The target is a DUF2188 domain-containing protein from Streptosporangiaceae.

Target sequence: MSFDRHLADIAREFPQWTIWRSDAGRWWATRHHPLSDTQRDAGCAMTIDADDPAALREQLRDQEGRNDGHEGGAGESEGCTGPDSP

Starting design, an antibody Fv with heavy chain (HC) and light chain (LC), each numbered sequentially from its first residue: VH: EVQLVESGGGLVQPGGSLRLSCVASGLTVSNYEMSWVRQAPGKGLEWVSAIIAGSGSTYYSDSVKGRFTISRDSSMNTLYLQMDSLRVEDTAVYFCARIEVGYSLPSGTIPFYLDYWGQGTLVTVSS VL: QSVVTQPPSVSAAPGQKVTISCSGGSFFSGLFGVSWYQQLPGTAPKLLIYDNSKRASGIPDRFSGSKSGTSATLDITGLQTGDEADYYCGTIKDSPLTGVFGGGTKLTVL

Co-folded model of the target and the binder:
């Protein structure tokens, strides 16, 4: 079976997440790095799931935009996926 | 420190119902994937159910699907397992556990694991 | 029918090394790591190893894990009588967040 094109496309769009599908056909994404308690309290999720790839993309965009209150402008968002550089 | 304390176990007849509770301290239940795992007397561990942080999506083993319901109450910081249509084979110690995701770059694995466990509560289904 | 298989028992003398095997077949070929749990008599399980080889906080380095292909192992060196317990390997099946455990291995320290 060939690799799902939607899965590959979403993985390229969201490189801080691993995109995967369950046997039941649901779409999943799991972050590449742990979240602090502060990030979790602010609504950041380690793992999300959706019925289809469009819904998964929408949730991923929402997650990436959280934390800093940006209006979604031209700058890079530092939402829940921004790594803390030690 | 993280602590998970289960309660609500007891003796019930086949076809009966019970609701288990797992009260958490040191963590916020709705921020983590949470699970129930059971262990029949003298047997191994069996995964029962999980609930996803954020979305609240729920998942069940085939052995309990349609009869058990996992839920949570953020205000009480409590995880629940509603068990309906109980059978003798549901007799077990039921553990509440936190599912953590420890993802280390650059690995492609998604390591889900159960890092905190409660002490368990015994459910006995017997005539 | 796919199962996660462990030997039912292993034994070794104090101070020696023991290896507990875990054969997971297709369960170990997915994206998910293997974890190991210790259950001392009368207690809840405790996490030892996650993501195949990473030790949980507070676990001494005489416990080590590895995975190769569809098999995983837990090595315990410098065996102590307090290591007598049941040991379970586990992972996530390809079903959404449905866990699977091996049948458990009873370690006896002779």
């Amino acid at each position: 079976m060939s690799f799902d094109r939607h899965l590959a496309d979403i993985a390229r769009e969201f490189p801080q997440w691993t995109i995967w599908r369950s046997d039941a056909g649901r779409w999943w994404a799991t972050r590449h790095h742990p979240l602090s308690d502060t990030q979790r309290d602010a609504g950041c999720a380690m793992t999300i799931d959706a019925d289809d790839p469009a819904a998964l993309r929408e949730q991923l965009r929402d997650q990436e935009g959280r934390n800093d209150g940006h209006e979604g402008g031209a700058g890079e968002s530092e939402g829940c996926t921004g790594p803390d550089s030690p | 420190e993280v602590q998970l304390v289960e309660s609500g176990g007891g003796l019930v007849q086949p076809g009966g119902s019970l609701r288990l509770s797992c009260v958490a301290s040191g963590l916020t239940v709705s921020n983590y994937e949470m699970s129930w795992v059971r262990q029949a007397p003298g047997k191994g561990l069996e995964w029962v159910s999980a609930i996803i942080a954020g979305s609240g999506s729920t998942y069940y083993s085939d052995s309990v699907k349609g009869r058990f319901t996992i839920s949570r109450d953020s205000s009480m910081n409590t995880l629940y397992l509603q068990m309906d249509s109980l059978r003798v084979e549901d007799t077990a110690v039921y553990f509440c556990a936190r599912i953590e995701v420890g993802y280390s770059l650059p690995s492609g694995t998604i390591p889900f694991y159960l890092d905190y466990w409660g002490q368990g509560t015994l459910v006995t289904v017997s005539s | 029918q796919s199962v996660v298989t462990q030997p039912p028992s292993v034994s070794a003398a104090p101070g020696q090394k023991v290896t507990i095997s875990c054969s997971g077949g297709s369960f170990f070929s997915g994206l998910f790591g293997v974890s190991w749990y210790q259950q001392l008599p009368g207690t809840a399980p405790k996490l030892l190893i996650y993501d195949n080889s990473k030790r949980a906080s507070g676990i001494p380095d005489r416990f080590s894990g590895s995975k190769s292909g569809t098999s995983a192992t837990l090595d315990i060196t410098g065996l102590q009588t307090g290591d007598e317990a049941d040991y379970y390997c586990g992972t996530i099946k390809d079903s959404p967040l449905t866990g699977v455990f091996g049948g458990g291995t009873k370690l006896t320290v002779l």

Nothing here was measured in a laboratory: the structures, the contacts and every effect on binding are computed predictions.

### Step 1: LC S95I

The first substitution is S95I, in CDR-L3 of LC. Checked in silico, it looks like a wash, and the starting design remains the working design. Ser95 only grazes the target's Ser22 and Asp23, and Ile95 does no more than graze Asp23. Nearby, LC Asp94 loses a backbone-to-backbone hydrogen bond with target Asp23, while HC Val101 gains contact with target Thr30. A likely reason for the small effect is that position 95 sits at the edge of the interface, where a greasy side chain finds little to cover.

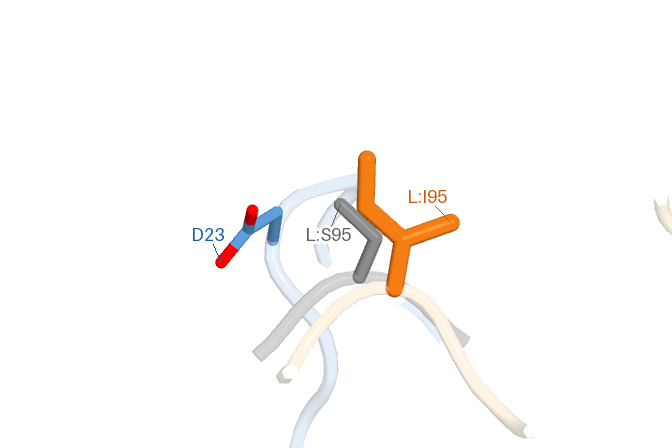
LC S95I beside target Asp23, with the old side chain in gray, the new one in orange and the target in blue. Throughout, dashed lines are the polar contacts of just the one model drawn; some don't hold up in repeat predictions, and the text doesn't count them.

### Step 2: HC I52V

The next substitution is I52V, in CDR-H2 of HC. There is reason to expect that it makes binding neither stronger nor weaker, so the working design does not change. Ile52 rests against target Trp28, and Val52 does the same. The model also drops the backbone hydrogen bond from HC Asn31 to target Arg40 and the one between LC Asp94 and target Asp23, with no clear cost. Valine is slightly smaller than isoleucine but just as nonpolar, which probably explains why it is tolerated against a tryptophan.

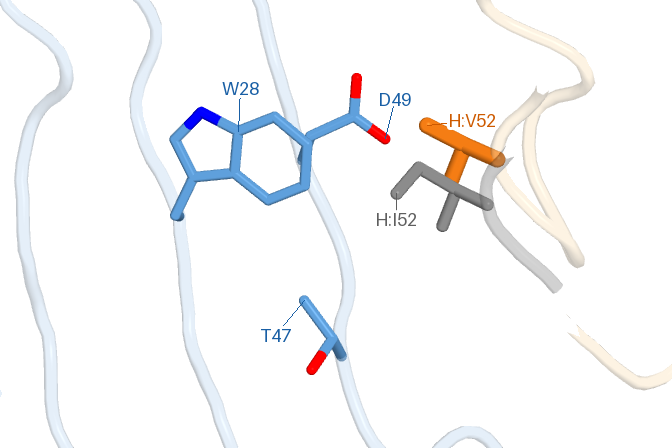
HC I52V, shown with target Trp28, Thr47 and Asp49.

### Step 3: HC N31S and HC G54S

Two HC substitutions come together: N31S in CDR-H1 and G54S in CDR-H2. Think of the pair as a predicted upgrade to binding; both are carried forward into the working design. Asn31 makes a backbone hydrogen bond to target Arg40, lies against that residue and hydrogen-bonds to target Asp41. Ser31 keeps all of this except the backbone bond. Gly54 has no steady contact, whereas Ser54 hydrogen-bonds to the backbone of target Thr47. HC Thr28 also gains a hydrogen bond to Asp41, while LC Asp94 again loses its backbone bond to Asp23. The new polar contacts may account for the gain, but the two substitutions cannot be credited separately.

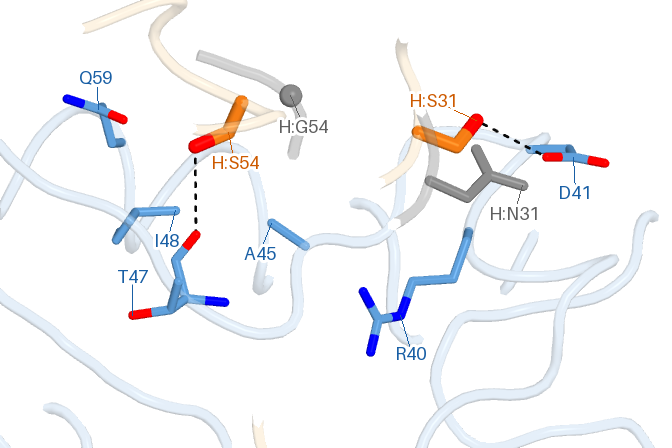
HC N31S and G54S, shown with target Arg40, Asp41, Ala45, Thr47, Ile48 and Gln59.

### Step 4: LC L31F

Here the substitution is L31F, in CDR-L1 of LC. In the model it appears to impair binding to the target, and Leu31 stays. Both the old and the new side chain lie against target Trp20, so the list of contacts does not explain the loss. One possibility is that the bulkier phenylalanine ring is harder to accommodate in the same space.

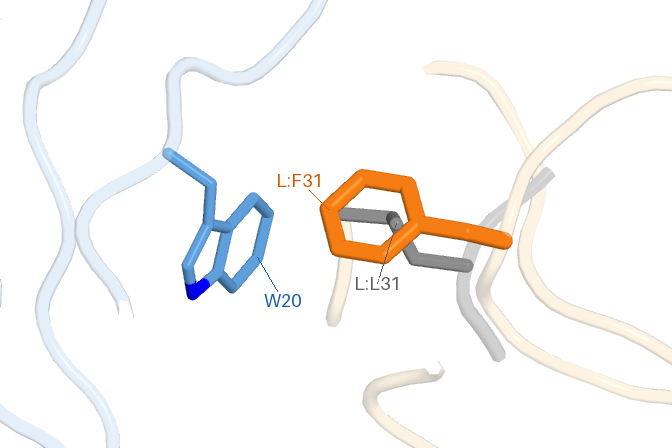
LC L31F, shown with target Trp20.

### Step 5: HC P111H

P111H lies in CDR-H3 of HC, between Ile110 and Phe112, which both touch the target. It may render the binder more potent than the working design, by prediction, and it is carried forward. Neither Pro111 nor His111 has a steady contact with the target. The one recorded gain is elsewhere, where HC Glu33 now lies against target Thr47. The contacts therefore do not explain the improvement directly; replacing proline, whose ring restricts the backbone, may let the loop settle differently.

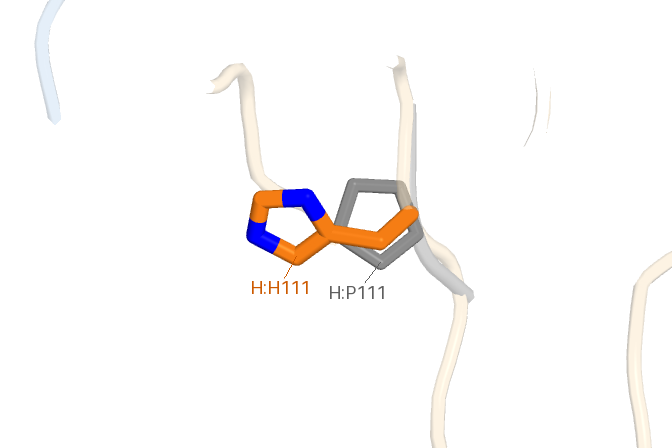
HC P111H, with no target residue close enough to be drawn.

### Step 6: HC P106S and HC G108P

Two more substitutions in CDR-H3 of HC are made together, P106S and G108P. Checked in silico, the pair looks like a wash, and neither is kept. None of the four side chains involved, old or new, holds a steady contact with the target. Around them, LC Leu97 gains contact with target Trp20 while HC Ile110 loses contact with target Thr18. With no direct contact at stake, a small effect is unsurprising.

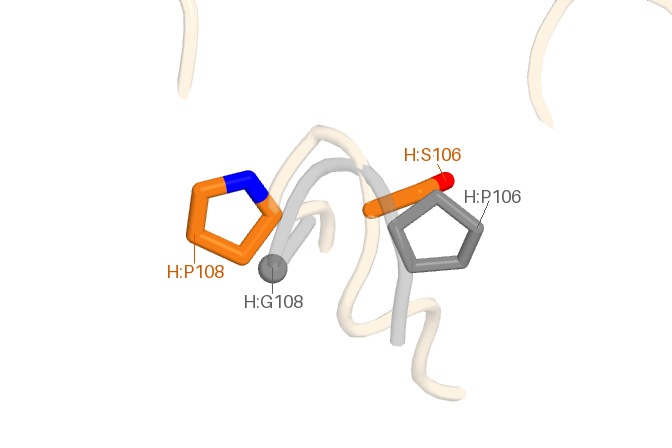
HC P106S and G108P, with no target residue close enough to be drawn.

### Step 7: HC Y32L and LC F32V

This step changes position 32 in both chains: Y32L in CDR-H1 of HC and F32V in CDR-L1 of LC. There is reason to expect that together they make binding much weaker, and the working design keeps both aromatic residues. HC Tyr32 hydrogen-bonds to target Asp37 and lies against target Arg40, while LC Phe32 lies against target Trp20. For the new pair, the model is not sure enough of the arrangement for contacts to be read. A plausible reason is the loss of aromatic surface in both places, along with a hydroxyl group in HC, but the two effects cannot be separated.

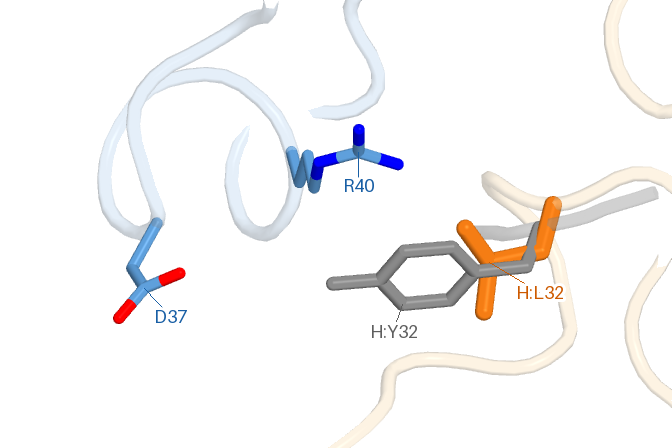
HC Y32L, shown with target Asp37 and Arg40.

### Step 8: HC S107Y and LC T98P

S107Y in CDR-H3 of HC is paired with T98P in CDR-L3 of LC. Think of the two as a predicted upgrade to binding; both join the working design. None of the side chains, before or after, has a steady contact with the target, and the only recorded change nearby is a loss, as LC Leu31 moves off target Trp20. The contacts do not explain this gain. An indirect effect on the shape of the loops is possible, but nothing shows which substitution matters.

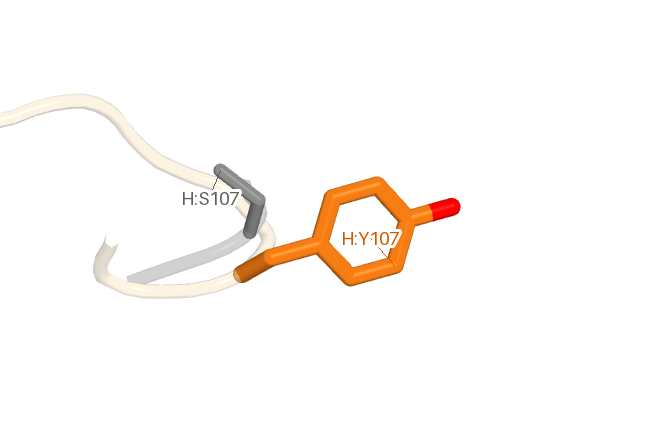
HC S107Y, with no target residue close enough to be drawn.

### Step 9: HC T28S and HC S57G

The HC substitutions T28S, in CDR-H1, and S57G, in CDR-H2, are made together. In the model they appear to impair binding to the target, and neither is kept. Thr28 hydrogen-bonds to target Asp41, but Ser28 only brushes it. Ser57 hydrogen-bonds to target Asp49, and Gly57 has no steady contact. Glycine has no side chain with which to replace that bond, which probably contributes, though the share of each change is unknown.

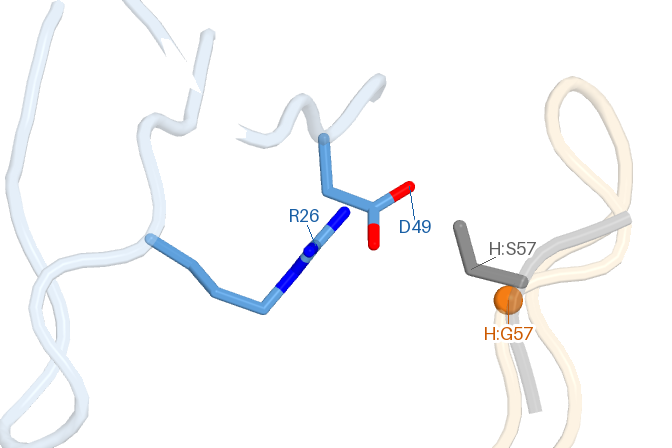
HC S57G, shown with target Arg26 and Asp49.

### Step 10: HC I52V and HC Y59I

I52V returns, now with Y59I, also in CDR-H2 of HC. The pair may render the binder less potent than the working design, by prediction, and is set aside. Val52 still covers target Trp28 and also touches Asp49. Tyr59 hydrogen-bonds to target Arg26 and Asp49 and lies against Arg26 and Trp28; Ile59 keeps only Trp28. Farther off, HC Ser31 loses its backbone bond to Arg40, and HC Glu33 loses both its salt bridge with Arg40 and its contact with Thr47. LC Leu31 regains Trp20. Since I52V alone was neutral in an earlier working design, suspicion falls on losing the tyrosine, but this step does not prove it.

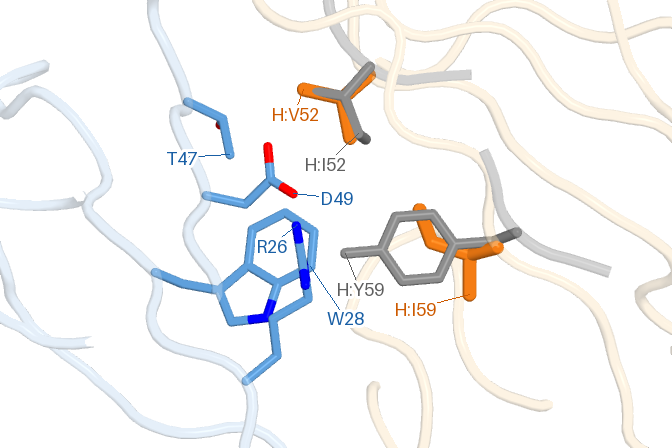
HC I52V and Y59I, shown with target Arg26, Trp28, Thr47 and Asp49.

### Step 11: HC S31E and LC I92V

S31E in CDR-H1 of HC is combined with I92V in CDR-L3 of LC. Checked in silico, the pair looks like a binder downgrade, and Ser31 and Ile92 stay. Ser31 makes a backbone hydrogen bond to target Arg40, touches that residue and hydrogen-bonds to target Asp41. Glu31 keeps the backbone bond but now sits against Asp41 without bonding to it. HC Tyr32 shifts its hydrogen bond from Asp37 to Asp41, and HC Val101 leaves Met46. LC Ile92 had only a marginal contact with Trp20, which Val92 loses. Placing a negative glutamate against a negative aspartate is a likely part of the problem.

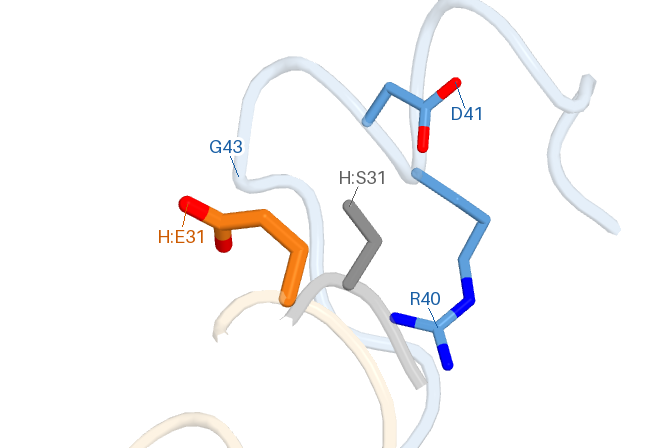
HC S31E, shown with target Arg40, Asp41 and Gly43.

### Step 12: HC S31L and LC D94M

S31L in HC is paired with D94M, in CDR-L3 of LC. There is reason to expect that they make binding weaker, and the working design stands. Leu31 keeps the backbone bond to target Arg40 and touches Arg40 and Asp41, but the hydrogen bond to Asp41 is gone. LC Asp94 sits close to target Asp23, a like charge; Met94 removes that clash, touches Ser22 and Asp23, and forms a backbone bond with Asp23. Elsewhere, HC Thr28 loses its bond to Asp41, HC Glu33 its salt bridge with Arg40, and HC Tyr103 its contact with Thr18. Leucine's inability to hydrogen-bond through its side chain may outweigh the relief at position 94.

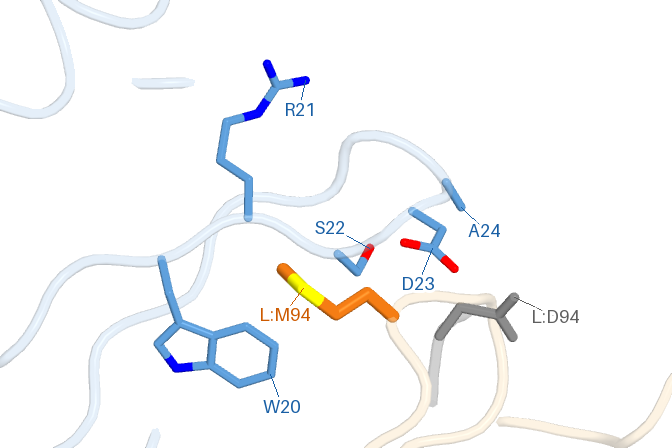
LC D94M, shown with target Trp20, Arg21, Ser22, Asp23 and Ala24.

### Step 13: HC S31N and HC I52N

S31N and I52N, both in HC, are made together. Think of them as a large predicted downgrade to binding; neither is kept. Asn31 holds every contact Ser31 had with target Arg40 and Asp41. Asn52, by contrast, merely skims Trp28, Thr47 and Asp49, where Ile52 lay firmly against Trp28. The losses at HC Thr28, Glu33 and Tyr103 seen in the previous step recur. A polar asparagine is a poor match for the tryptophan surface, so I52N is the likelier culprit, though the pair does not isolate it.

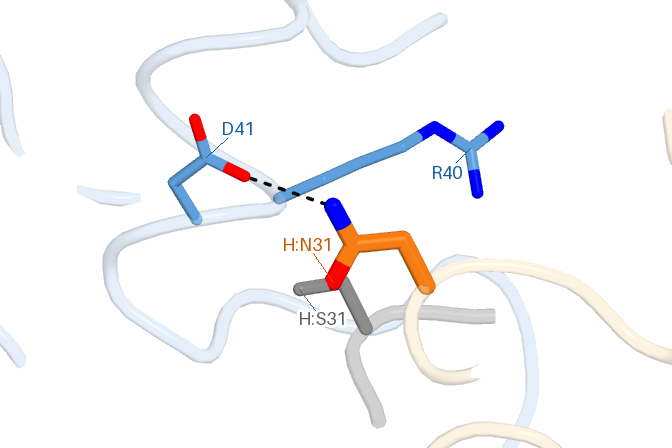
HC S31N, shown with target Arg40 and Asp41.

### Step 14: HC Y59Q

Y59Q is a single substitution in CDR-H2 of HC. In the model it appears to impair binding to the target, and Tyr59 stays. Tyr59 bonds to target Arg26 and Asp49 and covers Arg26 and Trp28; Gln59 has only a marginal contact with Arg26. HC Tyr103 also loses Thr18. Glutamine is polar but has no aromatic ring to lay against Trp28, which probably explains the loss.

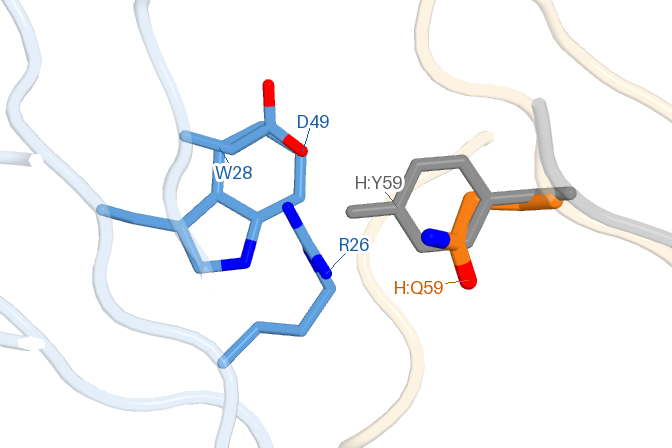
HC Y59Q, shown with target Arg26, Trp28 and Asp49.

### Step 15: HC Y59F

Y59F changes the same HC position. It may render the binder equally potent, by prediction, so the working design is unchanged. Phe59 loses the hydrogen bonds to target Arg26 and Asp49 but still covers Arg26 and Trp28. Phenylalanine is tyrosine without the hydroxyl, which suggests that the ring matters more here than the hydrogen bonds.

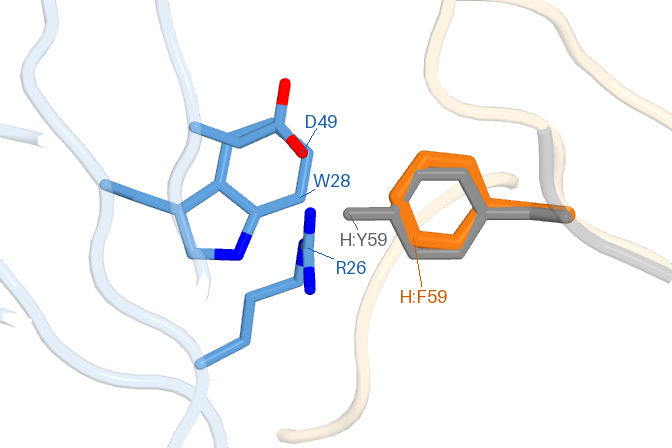
HC Y59F, shown with target Arg26, Trp28 and Asp49.

### Step 16: HC S31Y and HC Y32K

Neighboring substitutions in CDR-H1 of HC, S31Y and Y32K, are made together. Checked in silico, they look like a severe binder downgrade, and neither is kept. Tyr31 touches target Arg40 and Asp41 but loses the hydrogen bonds Ser31 made to both. Lys32 still lies against Arg40 but gives up the bond to Asp37. HC Tyr103 gains a hydrogen bond to Thr18, and HC Ile110 loses Thr30. Bringing a positive lysine close to a positive arginine is probably harmful, though the share due to S31Y is unknown.

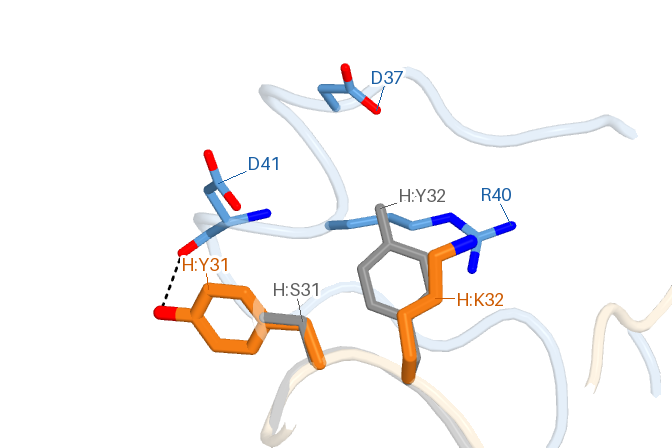
HC S31Y and Y32K, shown with target Asp37, Arg40 and Asp41.

### The final design

The best design carries N31S, G54S, S107Y and P111H in HC and T98P in LC, and is predicted to bind far better than the starting design.

Final design: VH: EVQLVESGGGLVQPGGSLRLSCVASGLTVSSYEMSWVRQAPGKGLEWVSAIIASSGSTYYSDSVKGRFTISRDSSMNTLYLQMDSLRVEDTAVYFCARIEVGYSLPYGTIHFYLDYWGQGTLVTVSS VL: QSVVTQPPSVSAAPGQKVTISCSGGSFFSGLFGVSWYQQLPGTAPKLLIYDNSKRASGIPDRFSGSKSGTSATLDITGLQTGDEADYYCGTIKDSPLPGVFGGGTKLTVL

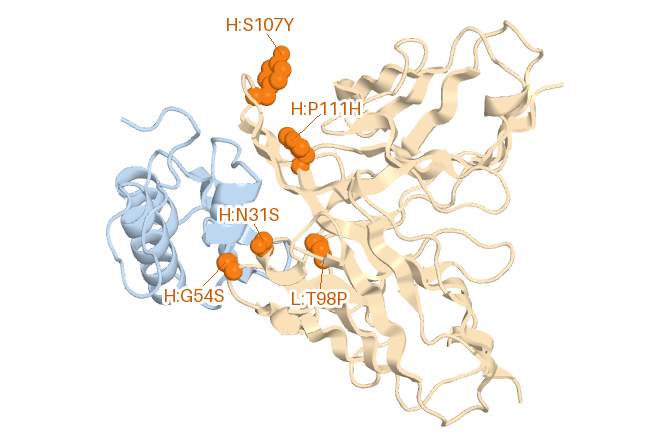
The whole final complex, with the target in pale blue, the binder in pale orange and the side chains that differ from the start as orange spheres.

### What this target wants from a binder

The predictions favor aromatic and nonpolar side chains over the target's Trp20 and Trp28. At HC 59 an aromatic ring is the key feature: phenylalanine matches tyrosine, while glutamine does worse. HC 52 accepts isoleucine or valine, and asparagine is best avoided, though it was tried only in a pair. On LC, Leu31 is preferred to phenylalanine, and Phe32 is worth keeping, with the doubt that it was changed only alongside HC Tyr32. HC Ile110 and Phe112 also cover this surface but were never varied.

Around target Arg40, Asp37 and Asp41, the predictions favor small or polar partners and complementary charge. HC Glu33 and Glu100 form salt bridges with Arg40, HC Tyr32 bonds to Asp37, and HC Ser31 and Thr28 bond to Asp41. At HC 31, glutamate, leucine and tyrosine all appeared in weaker designs, and lysine at HC 32 in a much weaker one, but always with a second substitution. Near Asp49, HC Ser55 and Ser57 supply hydrogen bonds, and glycine at 57 is a doubtful choice.

Finally, HC 107 and 111 and LC 98 touch nothing on the target, yet substitutions there accompany predicted gains. Positions behind the interface deserve testing too, even when the contacts cannot say why they help.